Biochemist: The target is nitrogen regulatory protein P-II from Negativicutes, and the binder is an 83-residue minibinder.

Target sequence: MNTDKKIYKVDAVIRPEKLEELKDKLYEIGVTGITVTEVYGCGLTHGQEEIYRGNVLSVNLLPKIKIEIVIYETPLEKLIQTIRDTCNTGHVGDGKIFVSELTTAVKIRTGERGGAAIIDDKA

Starting binder: MDEEFKEIVRNAYQEGVEVVEKQDKPKAGLLYLRNAYRLAQLFYEEYGASEETFKELAEEIRELWEKFKKKLKEKEEKKRRKQ

A model of the two together, with the target as the first chain:
């Protein structure tokens, strides 16, 4: 009955100070696999005029955290709302959420494919 | 020129100071300090900041780093005792 369920990859770029709280909230909603990366955003407004004015150094001077989450059973909108509720300060720089639909996933150890590759088979 | 580099690096680590002092998040504060050090190093290696400017900024960041590490240790000890 779940043959039409989708696999989503959700990427969130967030403020570093939100990471620990977000990890707790994700655990509470059943998210078990996350990847965390320190990143620096790079604006694509580095045209020659902006570089000529010497203002290019204002771009991407603060660190962010990218968290990557693959879900199969967790409702997508619940995940999005959890990230928003946790990470929203109402100020510029709160970050963005990007959602992709994945064709499949493959567990390296077992060769399991699709949703089976994502569902933890042991606690 | 060096004064502009100092202002940028100091603003970057002041984000970390604010996160630690106002939100009690020393772990995130340490990340802001690492970023400020990265910028100081970049300005020295790639943008022509003087060695003296780099050393001055690095020492400021080092002092904050030790403070934030101490706060992180104290926070983890306090949390463990409450369990």

What does the site look like?

Structural biologist: It mixes charged and nonpolar surface. The target presents Pro16 and Glu17 on a helix, beside strands carrying Glu38 to Tyr40 and Leu61 to Ile65, with Val59 and Asn60 in an adjoining loop. Every structure and outcome here is computed rather than measured.

Biochemist: The starting design is the running best. How does Y32M, in helix 2, fare against it?

Structural biologist: It is predicted to be deleterious. The binder's Tyr32 rests against the target's Pro16 and Pro63 and hydrogen-bonds to Glu17. The methionine variant cannot be placed reliably, plausibly because it has neither a flat ring for the prolines nor a hydroxyl for the glutamate.

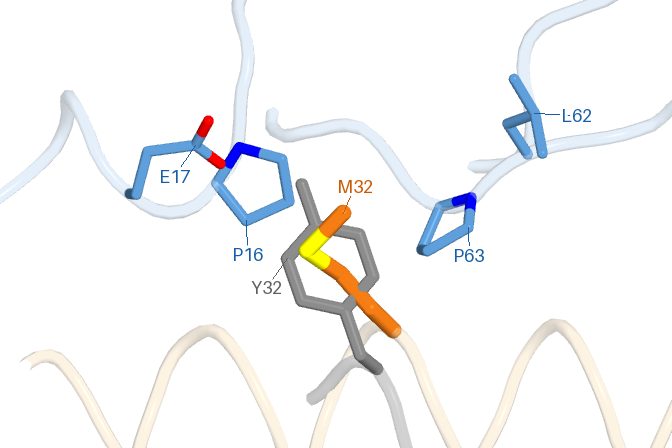
Y32M is shown with target Pro16, Glu17, Leu62 and Pro63, the old side chain in gray, the new in orange and target residues in blue. Here and below, any dashes link polar atoms that lie close in one sampled model; the text follows the consensus of the predictions, so the two can differ.

Biochemist: What about N35A, a turn further along?

Structural biologist: That replacement is predicted to be neutral and is not kept. Alanine gives up the hydrogen bond from binder Asn35 to the backbone of target Leu61, but still touches Tyr40 and Pro63, while binder Tyr32 gains packing against target Glu17. The hydrogen bond seems dispensable.

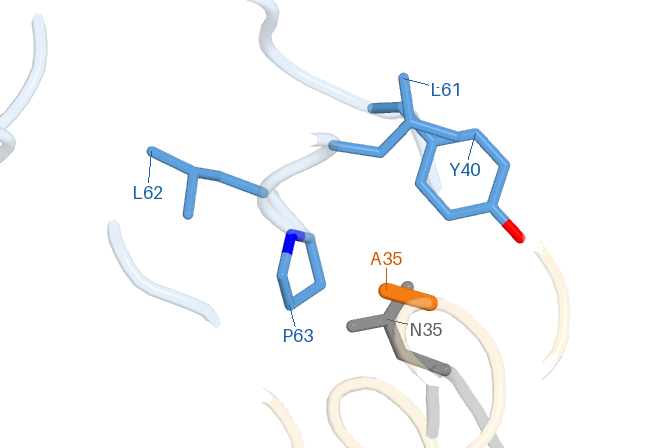
N35A is shown with target Tyr40, Leu61, Leu62 and Pro63.

Biochemist: And changing both positions, with Y32R+N35V?

Structural biologist: The pair is predicted to be deleterious, and no dependable binding mode emerges. Arginine may be a poor substitute for a ring against the target's prolines, and branched valine may sit awkwardly in the helix, but their effects cannot be separated.

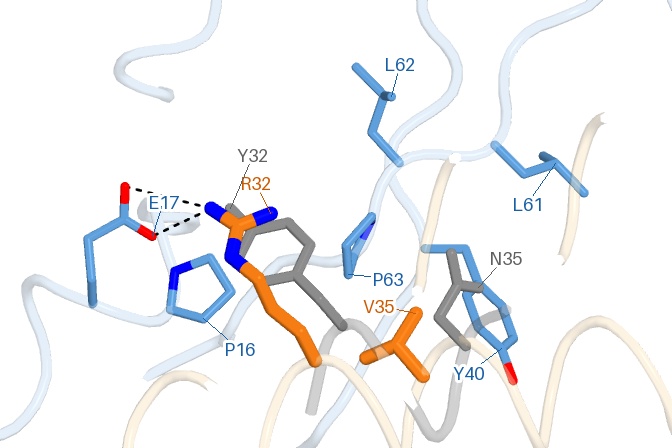
Y32R+N35V is shown with target Pro16, Glu17, Tyr40, Leu61, Leu62 and Pro63.

Biochemist: How does L31Y, also in helix 2, turn out?

Structural biologist: Deleterious, according to the prediction. The binder's Leu31 nestles among target Pro16, Glu38 and Ile65, and with tyrosine the binder's placement becomes uncertain. One reading is that this largely nonpolar patch cannot accommodate a hydroxyl at the tip of a ring.

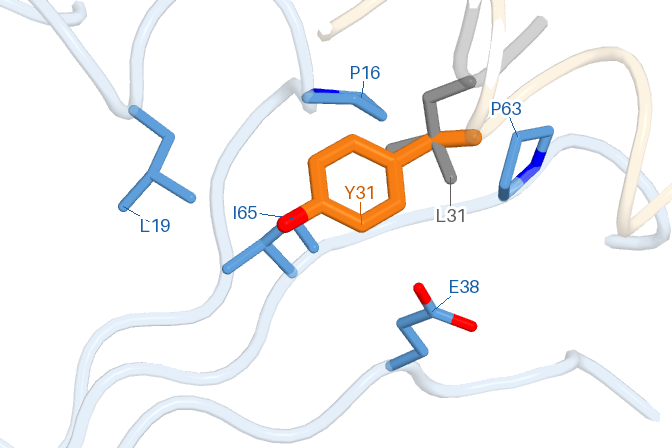
L31Y is shown with target Pro16, Leu19, Glu38, Pro63 and Ile65.

Biochemist: What does Y47W do in the binder's loop?

Structural biologist: Its predicted effect is neutral, so Tyr47 stays. Tyrosine leans on the target's Leu57, whereas tryptophan meets Tyr52 and Asn55. This looks like an even trade between peripheral contacts.

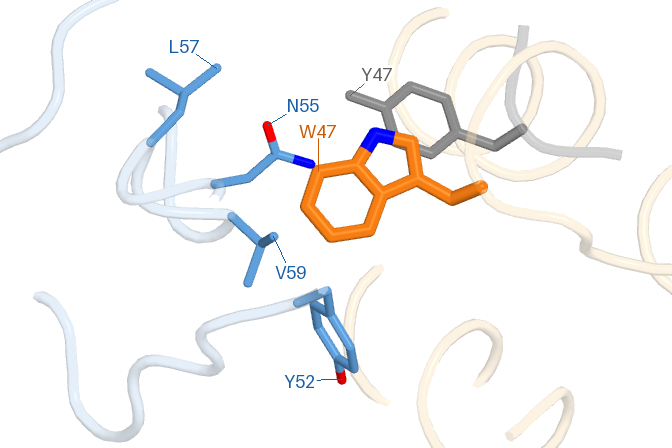
Y47W is shown with target Tyr52, Asn55, Leu57 and Val59.

Biochemist: Back in helix 2, what comes of L31D?

Structural biologist: Aspartate is predicted to be deleterious, leaving no trustworthy model of the complex. It probably forfeits leucine's packing against target Pro16 and Ile65 while bringing a negative charge close to Glu38.

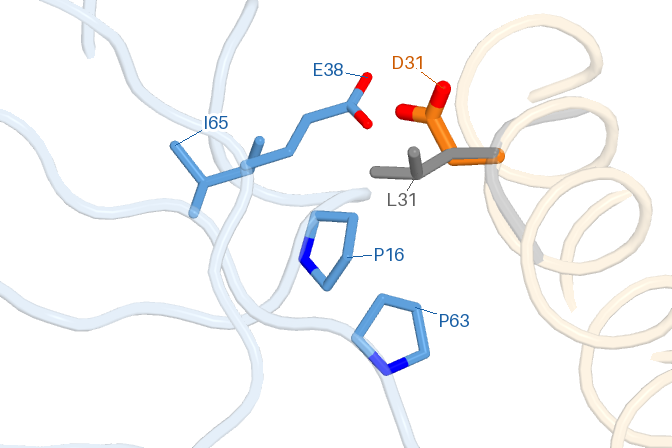
L31D, laid onto the earlier design's pose, is shown with target Pro16, Glu38, Pro63 and Ile65.

Biochemist: How about R34H+N35W?

Structural biologist: Together they are predicted to be deleterious. The binder's Arg34 forms a salt bridge with target Glu38, and binder Asn35 lies against target Tyr40 and Pro63. The variant has no well-defined position. Histidine, shorter and mostly uncharged, may lose the bridge, and tryptophan may be too bulky; either or both could be responsible.

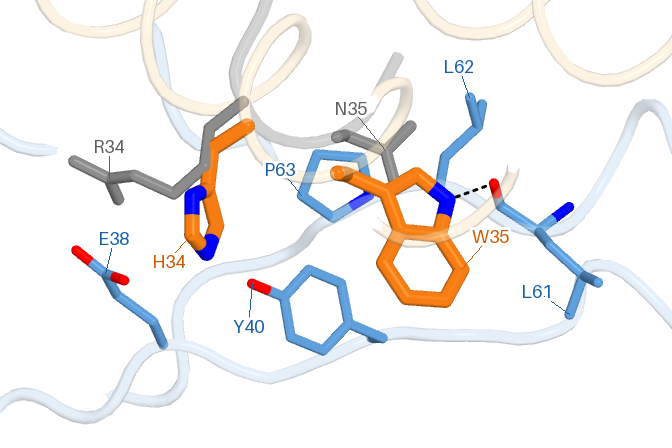
R34H+N35W is shown with target Glu38, Tyr40, Leu61, Leu62 and Pro63.

Biochemist: The next round changes helices 1 and 2, with Q14K+L31F. What happens?

Structural biologist: This pair is predicted to be beneficial and becomes the running best. The binder's Phe31 keeps leucine's contacts with target Pro16, Glu38 and Ile65 and also reaches Tyr40 and Pro63. Elsewhere, binder Tyr47 picks up target Tyr52, and binder Asn35 loses its hydrogen bond to target Leu61.

Neither glutamine nor lysine at binder position 14 touches the target consistently, so the ring is the likelier contributor, though neither replacement is tested alone. Phenylalanine may fill the patch more fully than leucine without the cost of burying tyrosine's hydroxyl.

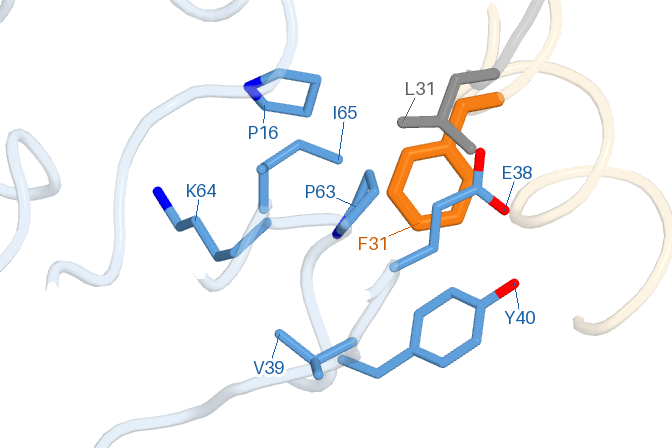
L31F is shown with target Pro16, Glu38, Val39, Tyr40, Pro63, Lys64 and Ile65.

Biochemist: On that background, what is the effect of E4I, early in helix 1?

Structural biologist: It is predicted to be beneficial and is carried forward. The binder's Glu4 only grazes target Tyr52, and isoleucine makes no lasting contact, but the binder shifts on the target. Its Ile8 now meets target Leu61, its Asn11 hydrogen-bonds to target Asn60, and its Ala12 settles against target Pro63.

In exchange, binder Ala28, Phe31 and Tyr47 let go of target Pro16, Tyr40 and Tyr52, respectively. The gain may come from engaging more of helix 1, although the contacts at position 4 do not explain the shift.

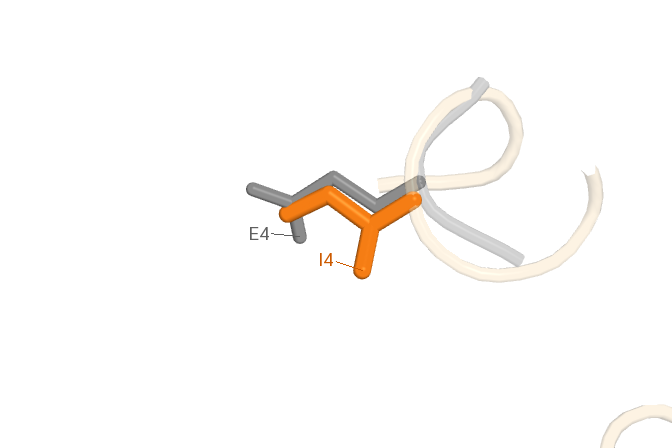
E4I is shown with the old binder laid onto the new pose and no target residue close enough to draw.

Biochemist: With Lys14, Phe31 and Ile4 in the binder, how does F31N do?

Structural biologist: The prediction is strongly deleterious. In the shifted arrangement, Phe31 covers target Pro16, Glu38, Pro63, Lys64 and Ile65. Small, polar asparagine presumably cannot replace that broad hydrophobic surface, and the variant finds no convincing fit.

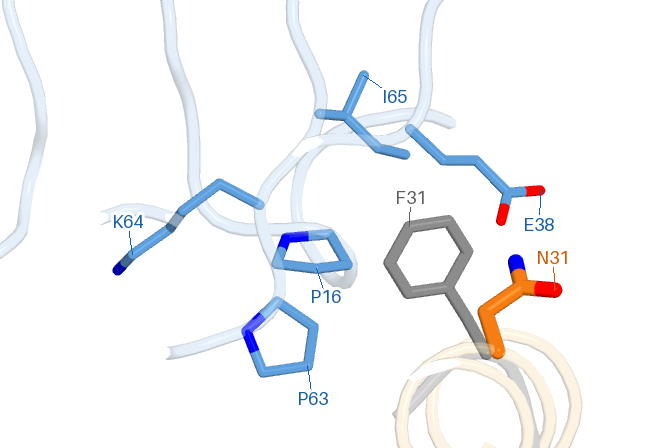
F31N, laid onto the earlier design's pose, is shown with target Pro16, Glu38, Pro63, Lys64 and Ile65.

Biochemist: And F31E?

Structural biologist: It too is predicted to be strongly deleterious, with the complex left uncertain. The target's Lys64 might seem a partner for glutamate, but its Glu38 is also close, and burying a carboxylate against proline and isoleucine is likely costly.

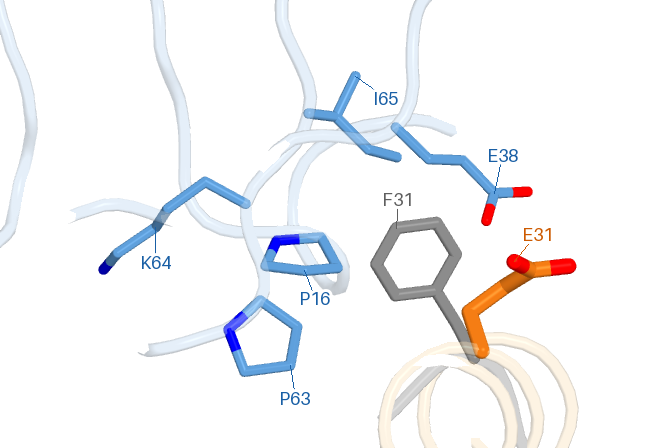
F31E, laid onto the earlier design's pose, is shown with target Pro16, Glu38, Pro63, Lys64 and Ile65.

Biochemist: What does the round with R34Q show?

Structural biologist: Glutamine is predicted to be strongly deleterious. The binder's Arg34 pairs with target Glu38, and the variant has no reliable placement. Glutamine can donate hydrogen bonds, so its failure suggests that arginine's charge, its reach, or both are needed.

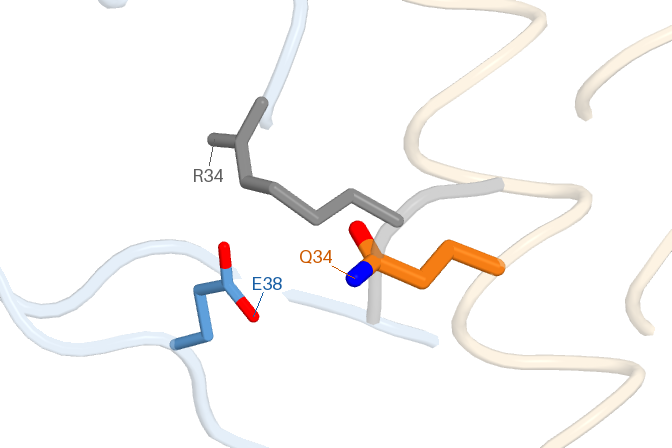
R34Q is shown with target Glu38.

Biochemist: Over in helix 1, what about A12E?

Structural biologist: A strongly deleterious effect is predicted. The binder's Ala12 sets its methyl group against target Pro63, and with glutamate no clear binding mode remains. Such a close approach probably leaves little room for a longer, charged side chain.

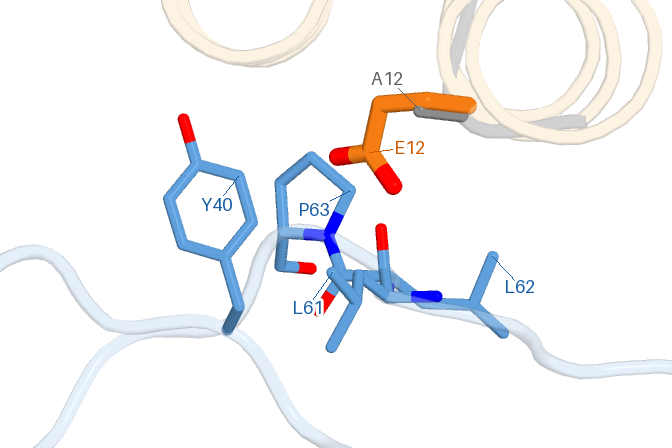
A12E, laid onto the earlier design's pose, is shown with target Tyr40, Leu61, Leu62 and Pro63.

Biochemist: How does N35M compare with the running best?

Structural biologist: It is predicted to be strongly beneficial and becomes the new running best. Beforehand, binder Asn35 hydrogen-bonds to target Glu38 and Tyr40 and touches Tyr40 and Pro63. Methionine drops the side-chain hydrogen bonds, retains a backbone hydrogen bond to Tyr40, and lies across Glu38, Val39, Tyr40 and Pro63. The binder's Phe31 loses touch with target Lys64.

A flexible, nonpolar chain apparently gains more by following these strands than asparagine does from its polar bonds. That fits the neutral result for alanine, which earlier removes the amide without adding reach.

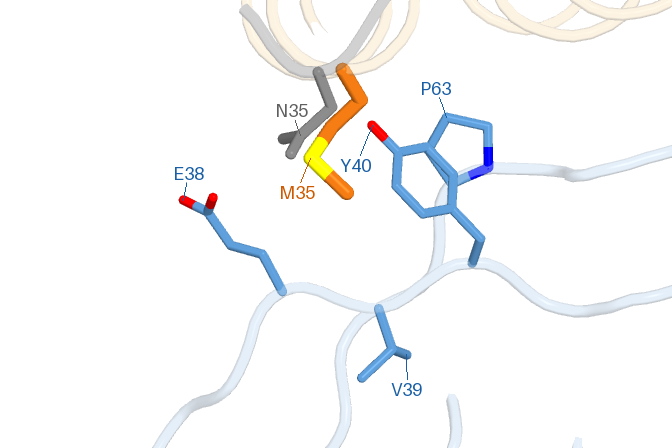
N35M is shown with target Glu38, Val39, Tyr40 and Pro63.

Biochemist: What follows from adding E15R, in helix 1?

Structural biologist: That is predicted to be deleterious. The binder's Glu15 only brushes target Leu62. Arginine packs against that leucine, but brings its positive charge near the target's own Arg15 and Lys64, and the repulsion probably outweighs the added contact.

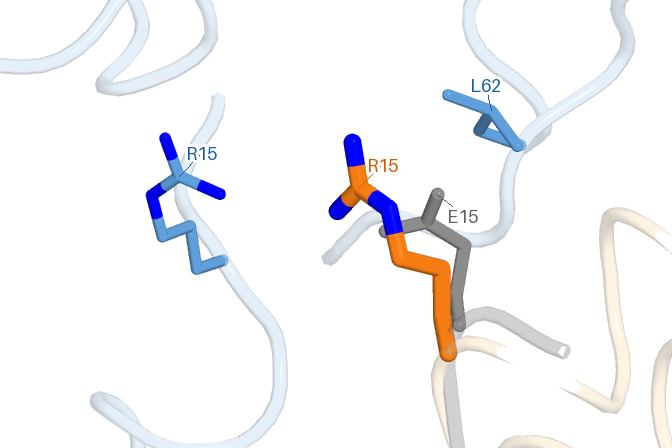
The binder's E15R is shown with target Arg15 and Leu62.

Biochemist: And L39Y, in helix 2?

Structural biologist: Tyrosine there is predicted to be strongly deleterious. The binder's Leu39 fits against target Tyr40 and Leu61, whereas the variant cannot be positioned with confidence. The longer, rigid ring or its hydroxyl may not suit that space.

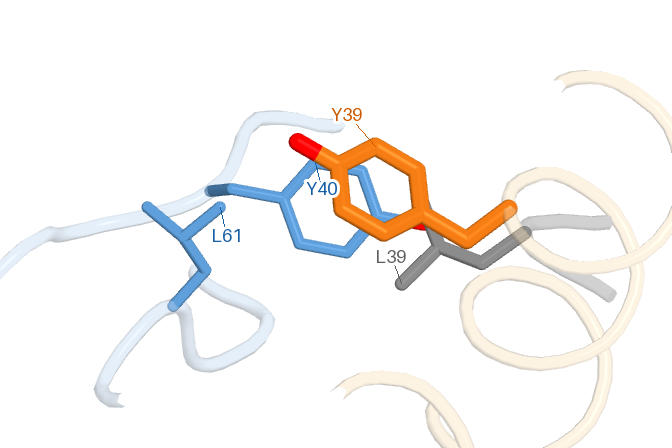
L39Y is shown with target Tyr40 and Leu61.

Biochemist: Y32M comes up again, now on the current running best. How does it fare?

Structural biologist: Here it is predicted to be strongly deleterious. This time the complex can be interpreted: binder Met32 still touches target Pro16 and Pro63, but tyrosine's hydrogen bond to Glu17 is gone. That points to the hydroxyl as important, though the ring's shape may also contribute.

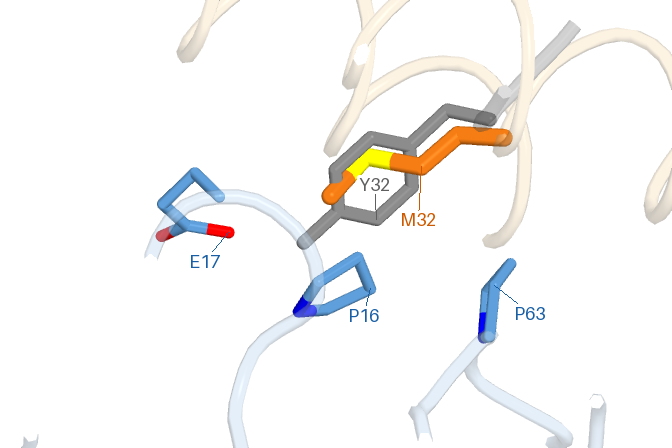
Y32M is shown with target Pro16, Glu17 and Pro63.

Biochemist: What is the outcome of R34P?

Structural biologist: Proline is predicted to be strongly deleterious. The salt bridge to target Glu38 disappears with no stable contact in its place, and binder Lys25 loses a hydrogen bond to the backbone of target Glu17. Proline may also distort helix 2, but the glutamine result suggests that losing arginine is damaging enough.

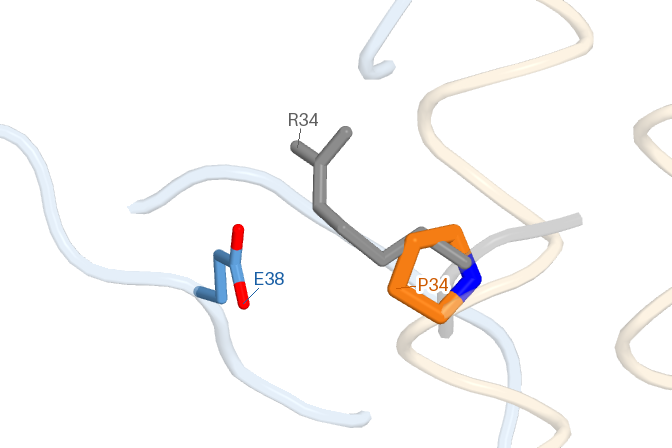
R34P is shown with target Glu38.

Biochemist: Which design is the best overall?

Structural biologist: The one carrying E4I+Q14K+L31F+N35M. It is predicted to be far better than the starting design, and its interface is modelled with confidence.

Final binder: MDEIFKEIVRNAYKEGVEVVEKQDKPKAGLFYLRMAYRLAQLFYEEYGASEETFKELAEEIRELWEKFKKKLKEKEEKKRRKQ

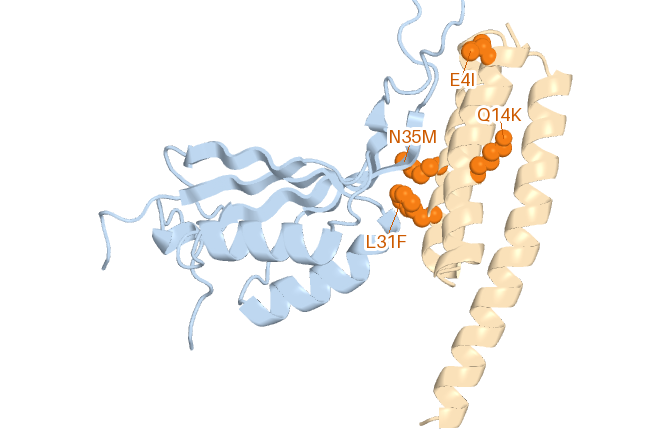
The whole final complex is shown with the target in pale blue, the binder in pale orange and the side chains that differ from the start as orange spheres.

Biochemist: So what does this target want from a binder?

Structural biologist: The predictions favor a hydrophobic face on helix 2 with specific polar anchors. That face offers Phe31 to target Pro16, Glu38 and Ile65, Met35 to the target's Glu38 to Tyr40 stretch and Pro63, and Leu39 to target Tyr40 and Leu61. The anchors are binder Tyr32, which joins proline packing with a hydrogen bond to target Glu17, and binder Arg34, which forms a salt bridge with target Glu38. On helix 1, they favor keeping the small Ala12 against target Pro63.

The binder's Ile8, Asn11, Val19, Lys25, Ala28 and Arg38 also make contact, but their preferences are untested. Its Ile4 seems to help indirectly, and the contribution of its Lys14 is unknown.

On the binder, the predictions disfavor polar or acidic groups at position 31, including tyrosine's hydroxyl, as well as glutamate at 12, tyrosine at 39, arginine at 15 beside the target's positive charges, and giving up Tyr32 or Arg34.